User: The target is glycine cleavage system H protein from Leptospira biflexa serovar Patoc.

Target sequence (residues unprefixed): MADTQAKDGYYYTEKHEWVKVEGDVALIGITDFAQNALGDIVFIDLPKPGKQIKAKDSLGTIESVKAAEDLYSPISGEVVETNATLGSNPQAVNAEPFDTWMVKLKNIQTSELGGLLTAAQYKEYVSKLD

Starting antibody Fv (chains H: and L:, each numbered sequentially): VH: QVQLVQSGAEVKKPGSSVKVSCKASGGTYNIPRASWVRQAPGQGLEYLGYINTKTDFARYNQKFKGRVTITADKSTSTAYMELSSLRSEDTAVYYCARHSSALFEEKPEFYWGQGTMVTVSS VL: DVVMTQSPLSLPVTLGQPASISCRSSQSLLFDDGNTQLYWFQQRPGQSPRRLIYKVSNRDSGVPDRFSGSGSGTDFTLKISRVEAEDVGVYYCMQGLYFLLTFGQGTKLEIK

Predicted starting complex, target first:
């Protein structure tokens, strides 16, 4: 329960996006809190490879059986790849939110991580939403 | 502050098409959706659809699917709505709006254009 | 589609008296983050709509404190504590939970 709210080593936004830096690329997804609030995800709109993204720009839209929510990028970068399995199996995000990345960015600026929440800070933020 | 300026009024014949523009000024990073809403004379507001101006993905009200096309030009910060096969029932004021589906956002933003009158008559 | 139903559709009010507008949605507008995605717009004669209230009860910038919103789930109310001449217009509720934004029919407020 509490162990699934955040993953150490990831960075978070208050809009419940996460970023994981692997070498010089960043992986982006949504948290367990967000997938829970959305319910069963049925469609995900993501940017095309090559698209230049600035921090806080829209990264697309997640649609579930009960809501539609815009996804925002935690950091700047260029889209290298989107997770191809999400076209046919968007519910993978519900099942394994921290292991199911949506977008991969290159040419990132790691200095932008300083403006994001750590796992501990994100857990504290979520605890106050109730 | 975001401002939306739409193209001028249009008079069209049945069977033709109309393309209305909506130019945004100000910061738009937090309002990726450009939506279109119409209002027939003396009637309420009817949603046509949107485009996500960052991904170019468009969604439409099923009522208008096949007749409405929404596009965006990022270099000019302008969204467009094209409605084809016009009928007299399409006579309305057409509004653009810029907003987000900001369910997790504390205060979502929502801005309206001034409206564009489209009159369809023989 | 989420159907939004307003009552009354026509609301004549004496200056200085309160006004109340009801809005019901066909489905709950509660999002599981605890927020409810119900919005109120005012359209003055000859103008574009403007937002008055976001997320049930929060007044937008520049909206007088005589406007208040309340409600939960599927039932919502917009109140004007003391109607002024400038309040003439049509009021719409809107749901913002689903991509297909839907509006109530509108309530025309007039000074009698």
């Amino acid at each position: 329960m509490a162990d699934t709210q955040a993953k150490d080593g990831y960075y978070y936004t208050e809009k419940h996006e996460w970023v994981k830096v692997e070498g010089d690329v960043a992986l982006i997804g949504i948290t367990d809190f967000a997938q829970n609030a959305l319910g069963d995800i049925v469609f995900i709109d993501l940017p095309k490879p090559g698209k230049q993204i600035k921090a806080k720009d829209s990264l697309g839209t997640i649609e579930s059986v009960k809501a539609a929510e815009d996804l925002y990028s935690p950091i700047s970068g260029e889209v290298v790849e989107t997770n191809a399995t999400l076209g046919s199996n968007p519910q993978a995000v519900n099942a394994e939110p921290f292991d199911t990345w949506m977008v991969k960015l290159k040419n990132i600026q790691t200095s932008e991580l300083g403006g994001l929440l750590t796992a501990a800070q994100y857990k504290e933020y979520v605890s106050k939403l109730d | 502050q975001v401002q939306l300026v739409q193209s001028g009024a249009e008079v069209k014949k049945p069977g033709s098409s109309v393309k209305v523009s909506c130019k945004a000024s100000g910061g738009t990073y937090n309002i990726p959706r450009a939506s279109w809403v119409r209002q027939a004379p003396g009637q309420g507001l009817e949603y046509l659809g949107y485009i996500n101006t960052k991904t170019d993905f468009a969604r439409y009200n099923q009522k208008f699917k096949g007749r409405v096309t929404i596009t965006a030009d990022k270099s000019t910060s302008t969204a467009y709505m094209e409605l084809s096969s016009l009928r007299s029932e399409d006579t309305a004021v057409y509004y653009c709006a810029r907003h987000s589906s900001a369910l997790f956002e504390e205060k979502p933003e929502f801005y309206w254009g001034q409206g564009t009158m489209v009159t369809v008559s023989s | 589609d989420v159907v939004m139903t307003q009552s009354p559709l026509s609301l004549p009010v004496t200056l200085g008296q309160p006004a109340s507008i009801s809005c019901r949605s066909s489905q709950s507008l509660l999002f599981d983050d605890g927020n409810t995605q119900l919005y109120w717009f005012q359209q003055r004669p000859g103008q574009s709509p403007r937002r008055l209230i976001y997320k049930v009860s929060n007044r937008d910038s520049g909206v007088p404190d005589r406007f208040s919103g309340s409600g939960s789930g599927t039932d919502f109310t917009l109140k004007i504590s003391r109607v002024e001449a400038e309040d003439v217009g049509v009021y719409y509720c809107m749901q913002g939970l689903y991509f297909l934004l839907t509006f109530g029919q509108g309530t025309k407020l007039e000074i009698k």

Reply: All structures and binding effects here come from computation, not measurement.

User: If the starting design acquires H:P32Y and H:S100V, which way does binding move?

Reply: Downward, by prediction. H:P32 in CDR-H1 rests against S58 and Y72, while H:S100 in CDR-H3 grazes the target. Neither replacement holds a contact, the pose shifts, and the H:R33 salt bridge moves from D70 to E63.

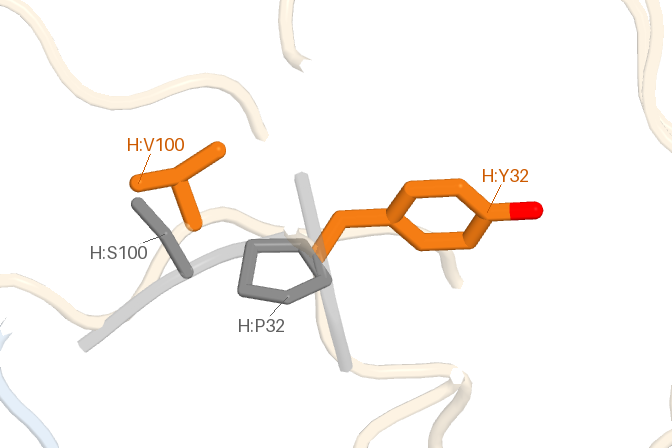
H:P32Y and H:S100V, with old side chains in gray overlaid on the new pose in orange; target residues, otherwise blue, are too distant to draw. Dashes in these pictures mark polar contacts in a single prediction; some don't hold up in repeat predictions, and the text doesn't count them.

User: Do H:N52T and L:D32L leave binding unaffected?

Reply: No, predicted binding drops sharply. Leucine in CDR-L1 touches N36 and A37 but cannot keep aspartate's salt bridge to K66. In CDR-H2, the threonine hydrogen-bonds to E63 instead of S58, and the antibody sits differently.

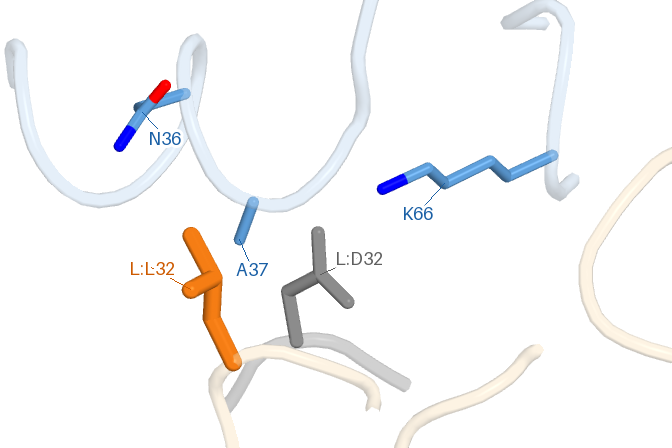
L:D32L with target N36, A37 and K66.

User: How does H:K54S rate?

Reply: Slightly beneficial in the predictions, making this the best design so far. Both CDR-H2 residues touch S58 and bond to K51 through their backbone. With those contacts unchanged, the gain may come from removing a positive charge near K51.

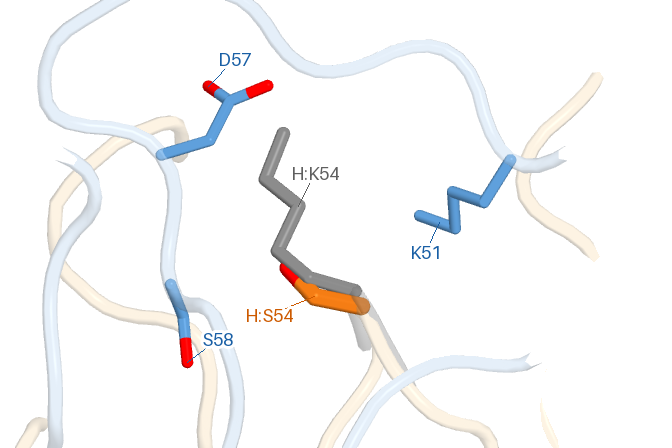
H:K54S with target K51, D57 and S58.

User: Where does binding go if that design takes H:N52Q, H:T55I, H:F57N and L:L97Y?

Reply: Far downward, as modelled. CDR-H2 loses the H:T55 hydrogen bond to D45 and the H:F57 ring against F43, both on a target strand. New bonds from H:N57 to D45, and from L:Y97 to the V65 and K66 backbone, apparently cannot compensate.

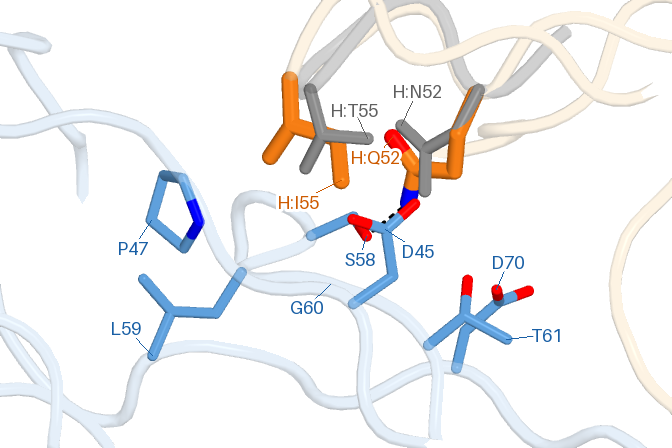
H:T55I and H:N52Q with target D45, P47, S58 and G60.

User: Is binding indifferent to H:F57R with L:D32V?

Reply: No, it is expected to fall steeply. The substitutions remove the ring against F43 and the charge paired with K66, but no reliable pose emerges to explain the result.

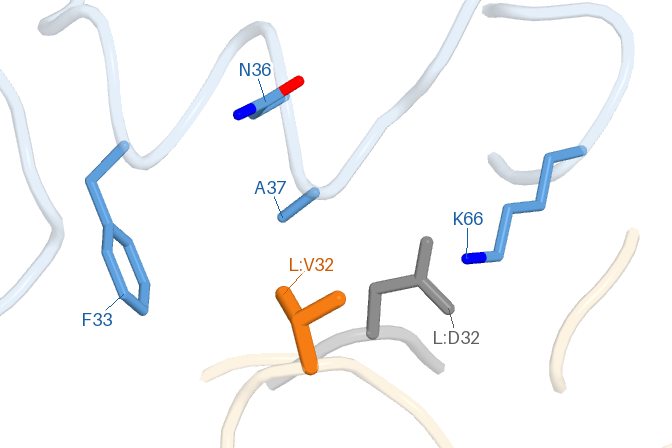
L:D32V with target A37 and K66.

User: How do you rate H:S54Q, H:T55S, H:S101R and L:F31L?

Reply: Very harmful, by prediction. L:F31 in CDR-L1 covers A37, L38 and A67, a hydrophobic patch that leucine hardly reaches. H:S55 keeps the D45 hydrogen bond without the packing, and H:R101 loses a backbone bond to D70. Any of these could contribute.

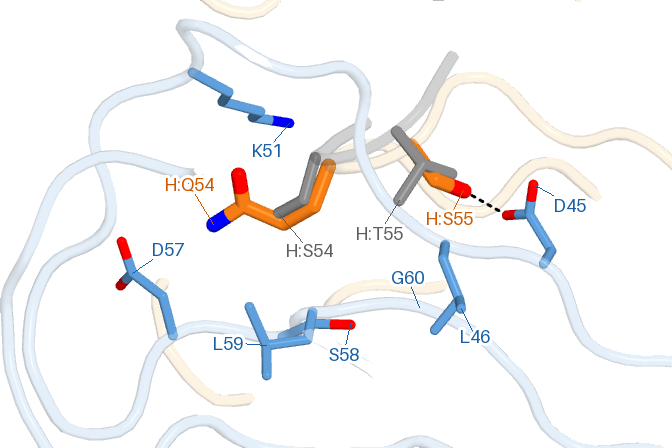
H:T55S and H:S54Q with target D45, K51 and S58.

User: Which direction does H:R33T take binding?

Reply: Probably nowhere; the prediction stays flat, so H:R33 remains. Threonine gives up the D70 salt bridge and a T61 hydrogen bond. New bonds from H:Y50 to E63 and H:N52 to T61 may offset that.

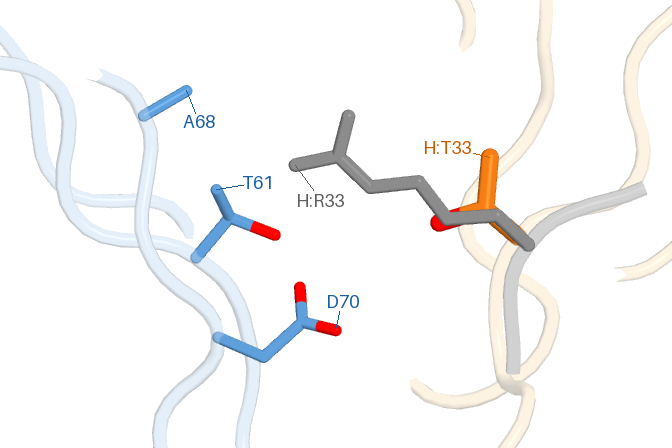
H:R33T with target T61, A68 and D70.

User: Is it true that H:Y29F, H:F57E, H:A102S and L:F99A leave binding unaffected?

Reply: Yes, essentially, as computed, and none is kept. H:F29 still touches K56, and L:A99 is as peripheral as the phenylalanine. H:E57 loses F43 and brings a like charge near D45, while H:S102 settles against Y72, so opposing effects may cancel.

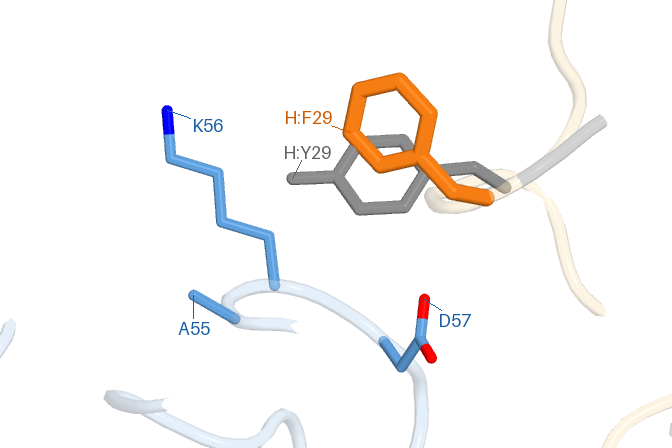
H:Y29F with target A55, K56 and D57.

User: Rate the variant with H:P32N, H:S54Q, H:F57Y and H:S101Y.

Reply: Harmful, the predictions say. The replacements largely preserve their contacts, and H:Y101 adds A68. The cost may lie elsewhere: H:Y29 leaves K56, and L:L97 in CDR-L3 releases A67 and A68.

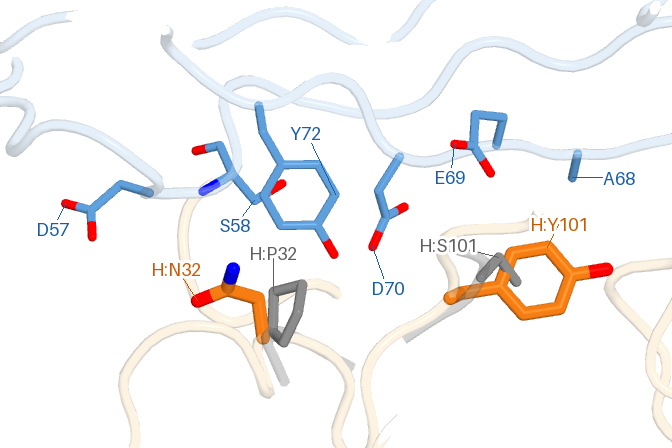
H:S101Y and H:P32N with target S58, A68 and D70.

User: With H:N52Q and H:E105Q, where does binding head?

Reply: It stays about level in the model, so neither is adopted. H:Q52 keeps the S58 hydrogen bond. In CDR-H3, H:Q105 trades the K15 salt bridge for a hydrogen bond to Y72.

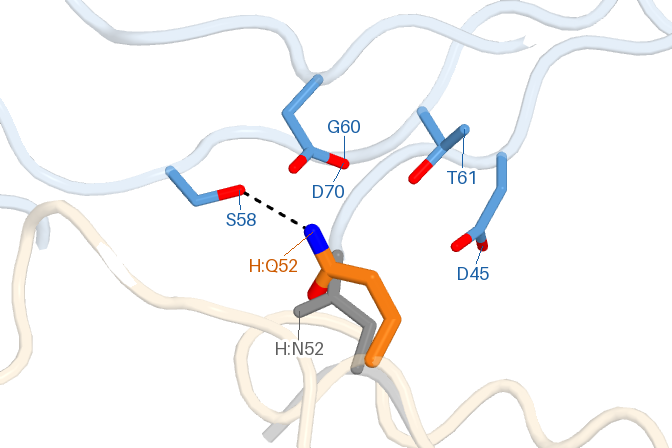
H:N52Q with target S58 and G60.

User: Does binding stay the same with H:T55D, H:S101W, H:L103R and L:Y98D?

Reply: No, a large drop is predicted. The original residues contact D45, D70, E69 and K66, respectively. Aspartate beside D45 could be repelled, but without a dependable pose that is conjecture.

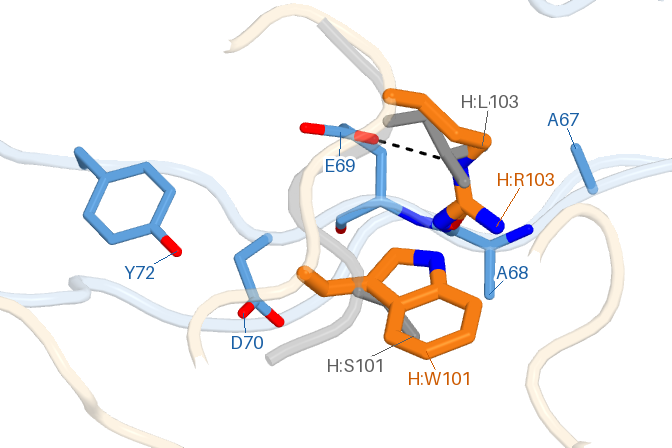
H:S101W and H:L103R with target A68, E69 and D70.

User: What is your rating of H:N30L, H:T55N, H:S100N and H:L103V?

Reply: Strongly harmful, as computed. H:N55 bonds to D45 but loses threonine's packing, and H:V103 touches E69 without leucine's backbone bond. H:L30 reaches K56, while H:N100 stays marginal. No single cause is isolated.

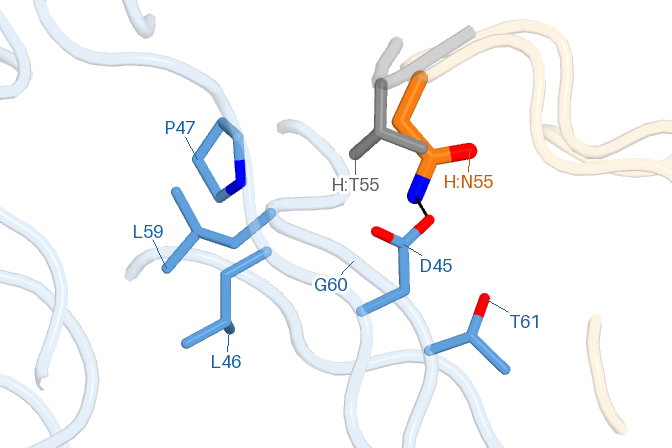
H:T55N with target D45, L46 and P47.

User: Suppose the best design so far acquires H:S101M and H:E105Q. Which way does binding move?

Reply: Upward, by prediction, and both carry forward. Methionine keeps the backbone bonds to D70 and adds packing against A68, while glutamine gives up the K15 salt bridge. The extra packing may help, as may shedding negative charge against an acidic target.

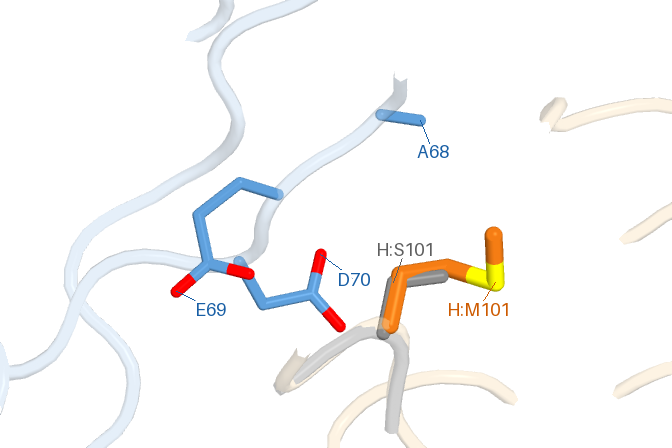
H:S101M with target A68, E69 and D70.

User: Do H:Y29S, H:M101S, L:D33P and L:Y98Q leave that design's binding unchanged?

Reply: No, modelled binding rises slightly, giving a new best design so far. H:S29 exchanges K56 packing for hydrogen bonds to D57 and the S58 backbone, and the restored H:S101 bonds to E69 and D70. These may outweigh a looser light chain: L:P33 makes no lasting contact, L:Q98 only skims K66, and L:D32 loses its salt bridge.

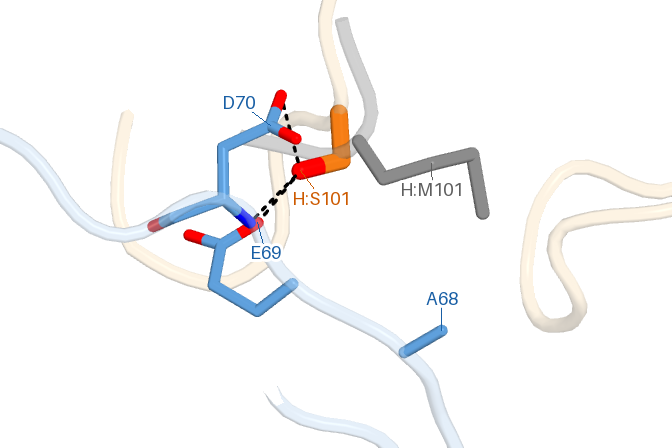
H:M101S with target A68, E69 and D70.

User: How does H:S101F rate?

Reply: Neutral in the predictions, so serine stays. Phenylalanine lies along A68, E69 and D70, replacing side-chain hydrogen bonds with packing. Backbone bonding to D70 persists, perhaps explaining the tolerance.

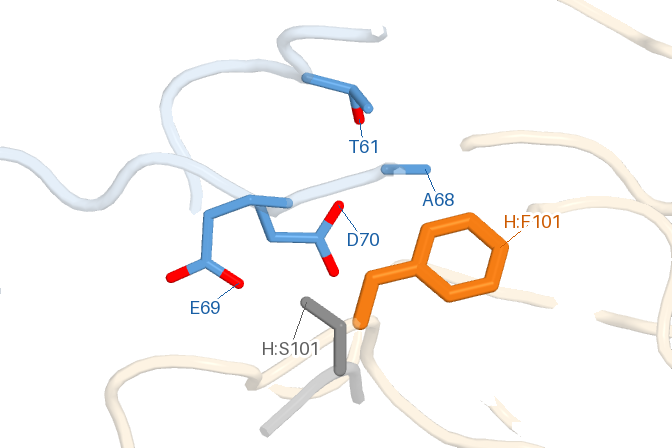
H:S101F with target A68, E69 and D70.

User: Which way do H:N52H and L:L30V push binding?

Reply: Slightly downward, as modelled. Histidine bonds to S58 and T61, which asparagine only brushes, but H:S54 and H:S101 lose bonds to S58 and D70. The ring may disturb its neighbours. L:V30 loses a faint K66 contact.

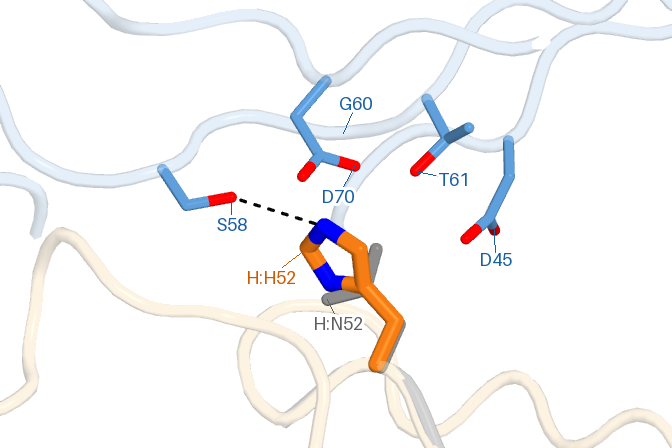
H:N52H with target S58, G60 and T61.

User: Is binding unaffected by H:P32T, H:T53D, H:T55I and L:Q98L?

Reply: No, a slight drop is expected. Isoleucine touches P47, L59 and G60 but lacks the hydroxyl that bonds to D45, a plausible cost. H:T32 trades D70 for D57, while H:D53 and L:L98 make little or no contact.

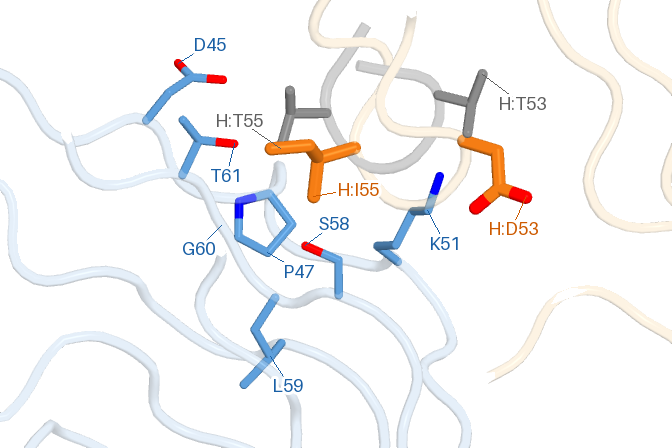
H:T55I and H:T53D with target D45, P47 and K51.

User: Rate H:L103Y together with H:F104S.

Reply: Harmful, by prediction. H:F104 in CDR-H3 nestles among K15, H16, E69 and helix residues A34, A37 and L38; serine retains only K15. H:Y103 gains a hydrogen bond to H16, which probably cannot repay the vacated pocket.

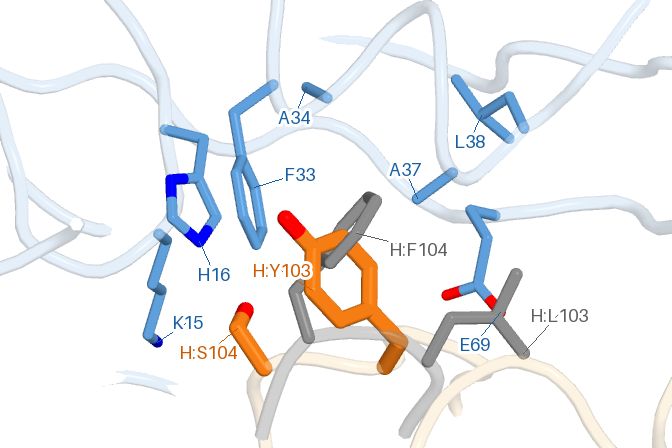
H:L103Y and H:F104S with target K15, H16, A34, A37 and E69.

User: If L:L30V and L:F99A go in, where does binding move?

Reply: Upward in the predictions, and both are kept. L:V30 grazes K66 as leucine does. Alanine in CDR-L3 gives up packing on T61, A68 and E69, while H:S101 gains bonds to the A68 and D70 backbone and H:A102 meets Y72. Removing the ring may let CDR-H3 settle, but each substitution also appears in a variant without a gain, so context seems to matter.

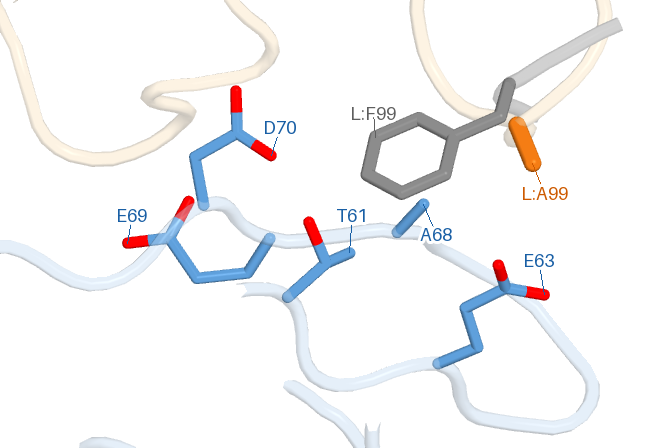
L:F99A with target T61, E63, A68 and E69.

User: Which design is best overall?

Reply: This last variant, predicted to bind far better than the start. It carries H:Y29S, H:K54S, H:E105Q, L:L30V, L:D33P, L:Y98Q and L:F99A.

Final sequence: VH: QVQLVQSGAEVKKPGSSVKVSCKASGGTSNIPRASWVRQAPGQGLEYLGYINTSTDFARYNQKFKGRVTITADKSTSTAYMELSSLRSEDTAVYYCARHSSALFQEKPEFYWGQGTMVTVSS VL: DVVMTQSPLSLPVTLGQPASISCRSSQSLVFDPGNTQLYWFQQRPGQSPRRLIYKVSNRDSGVPDRFSGSGSGTDFTLKISRVEAEDVGVYYCMQGLQALLTFGQGTKLEIK

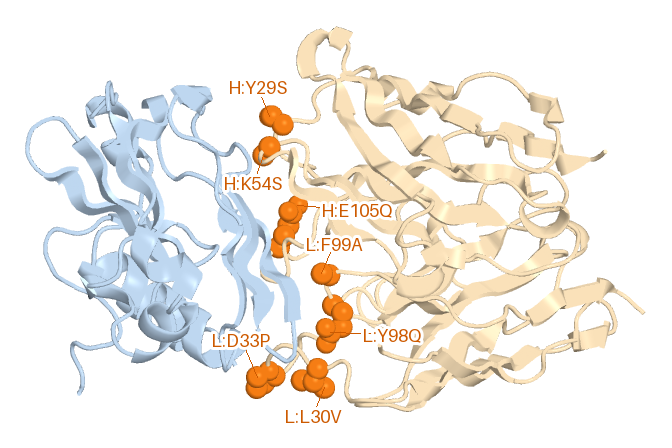
The final complex, with the target pale blue, the binder pale orange and side chains differing from the start as orange spheres.

User: What does this target want from a binder?

Reply: The predictions favor aromatic rings at H:F104 and L:F31 against the helix around A37, and backbone hydrogen bonds from L:L97, H:L103 and H:S101 to the A68–D70 strand. H:T55 suits D45 by supplying both a hydroxyl and packing, with H:F57 beside it on F43. Near S58, they favor compact residues: H:S29, H:P32 and H:S54. The salt bridges from H:R33, H:E105 and L:D32 appear individually dispensable.

They argue against shrinking H:F104 or L:F31, replacing H:T55 or H:P32, making L:D32 hydrophobic, or placing lysine beside K51. Most of these cautions are inferred from combined substitutions, so each position's share remains uncertain.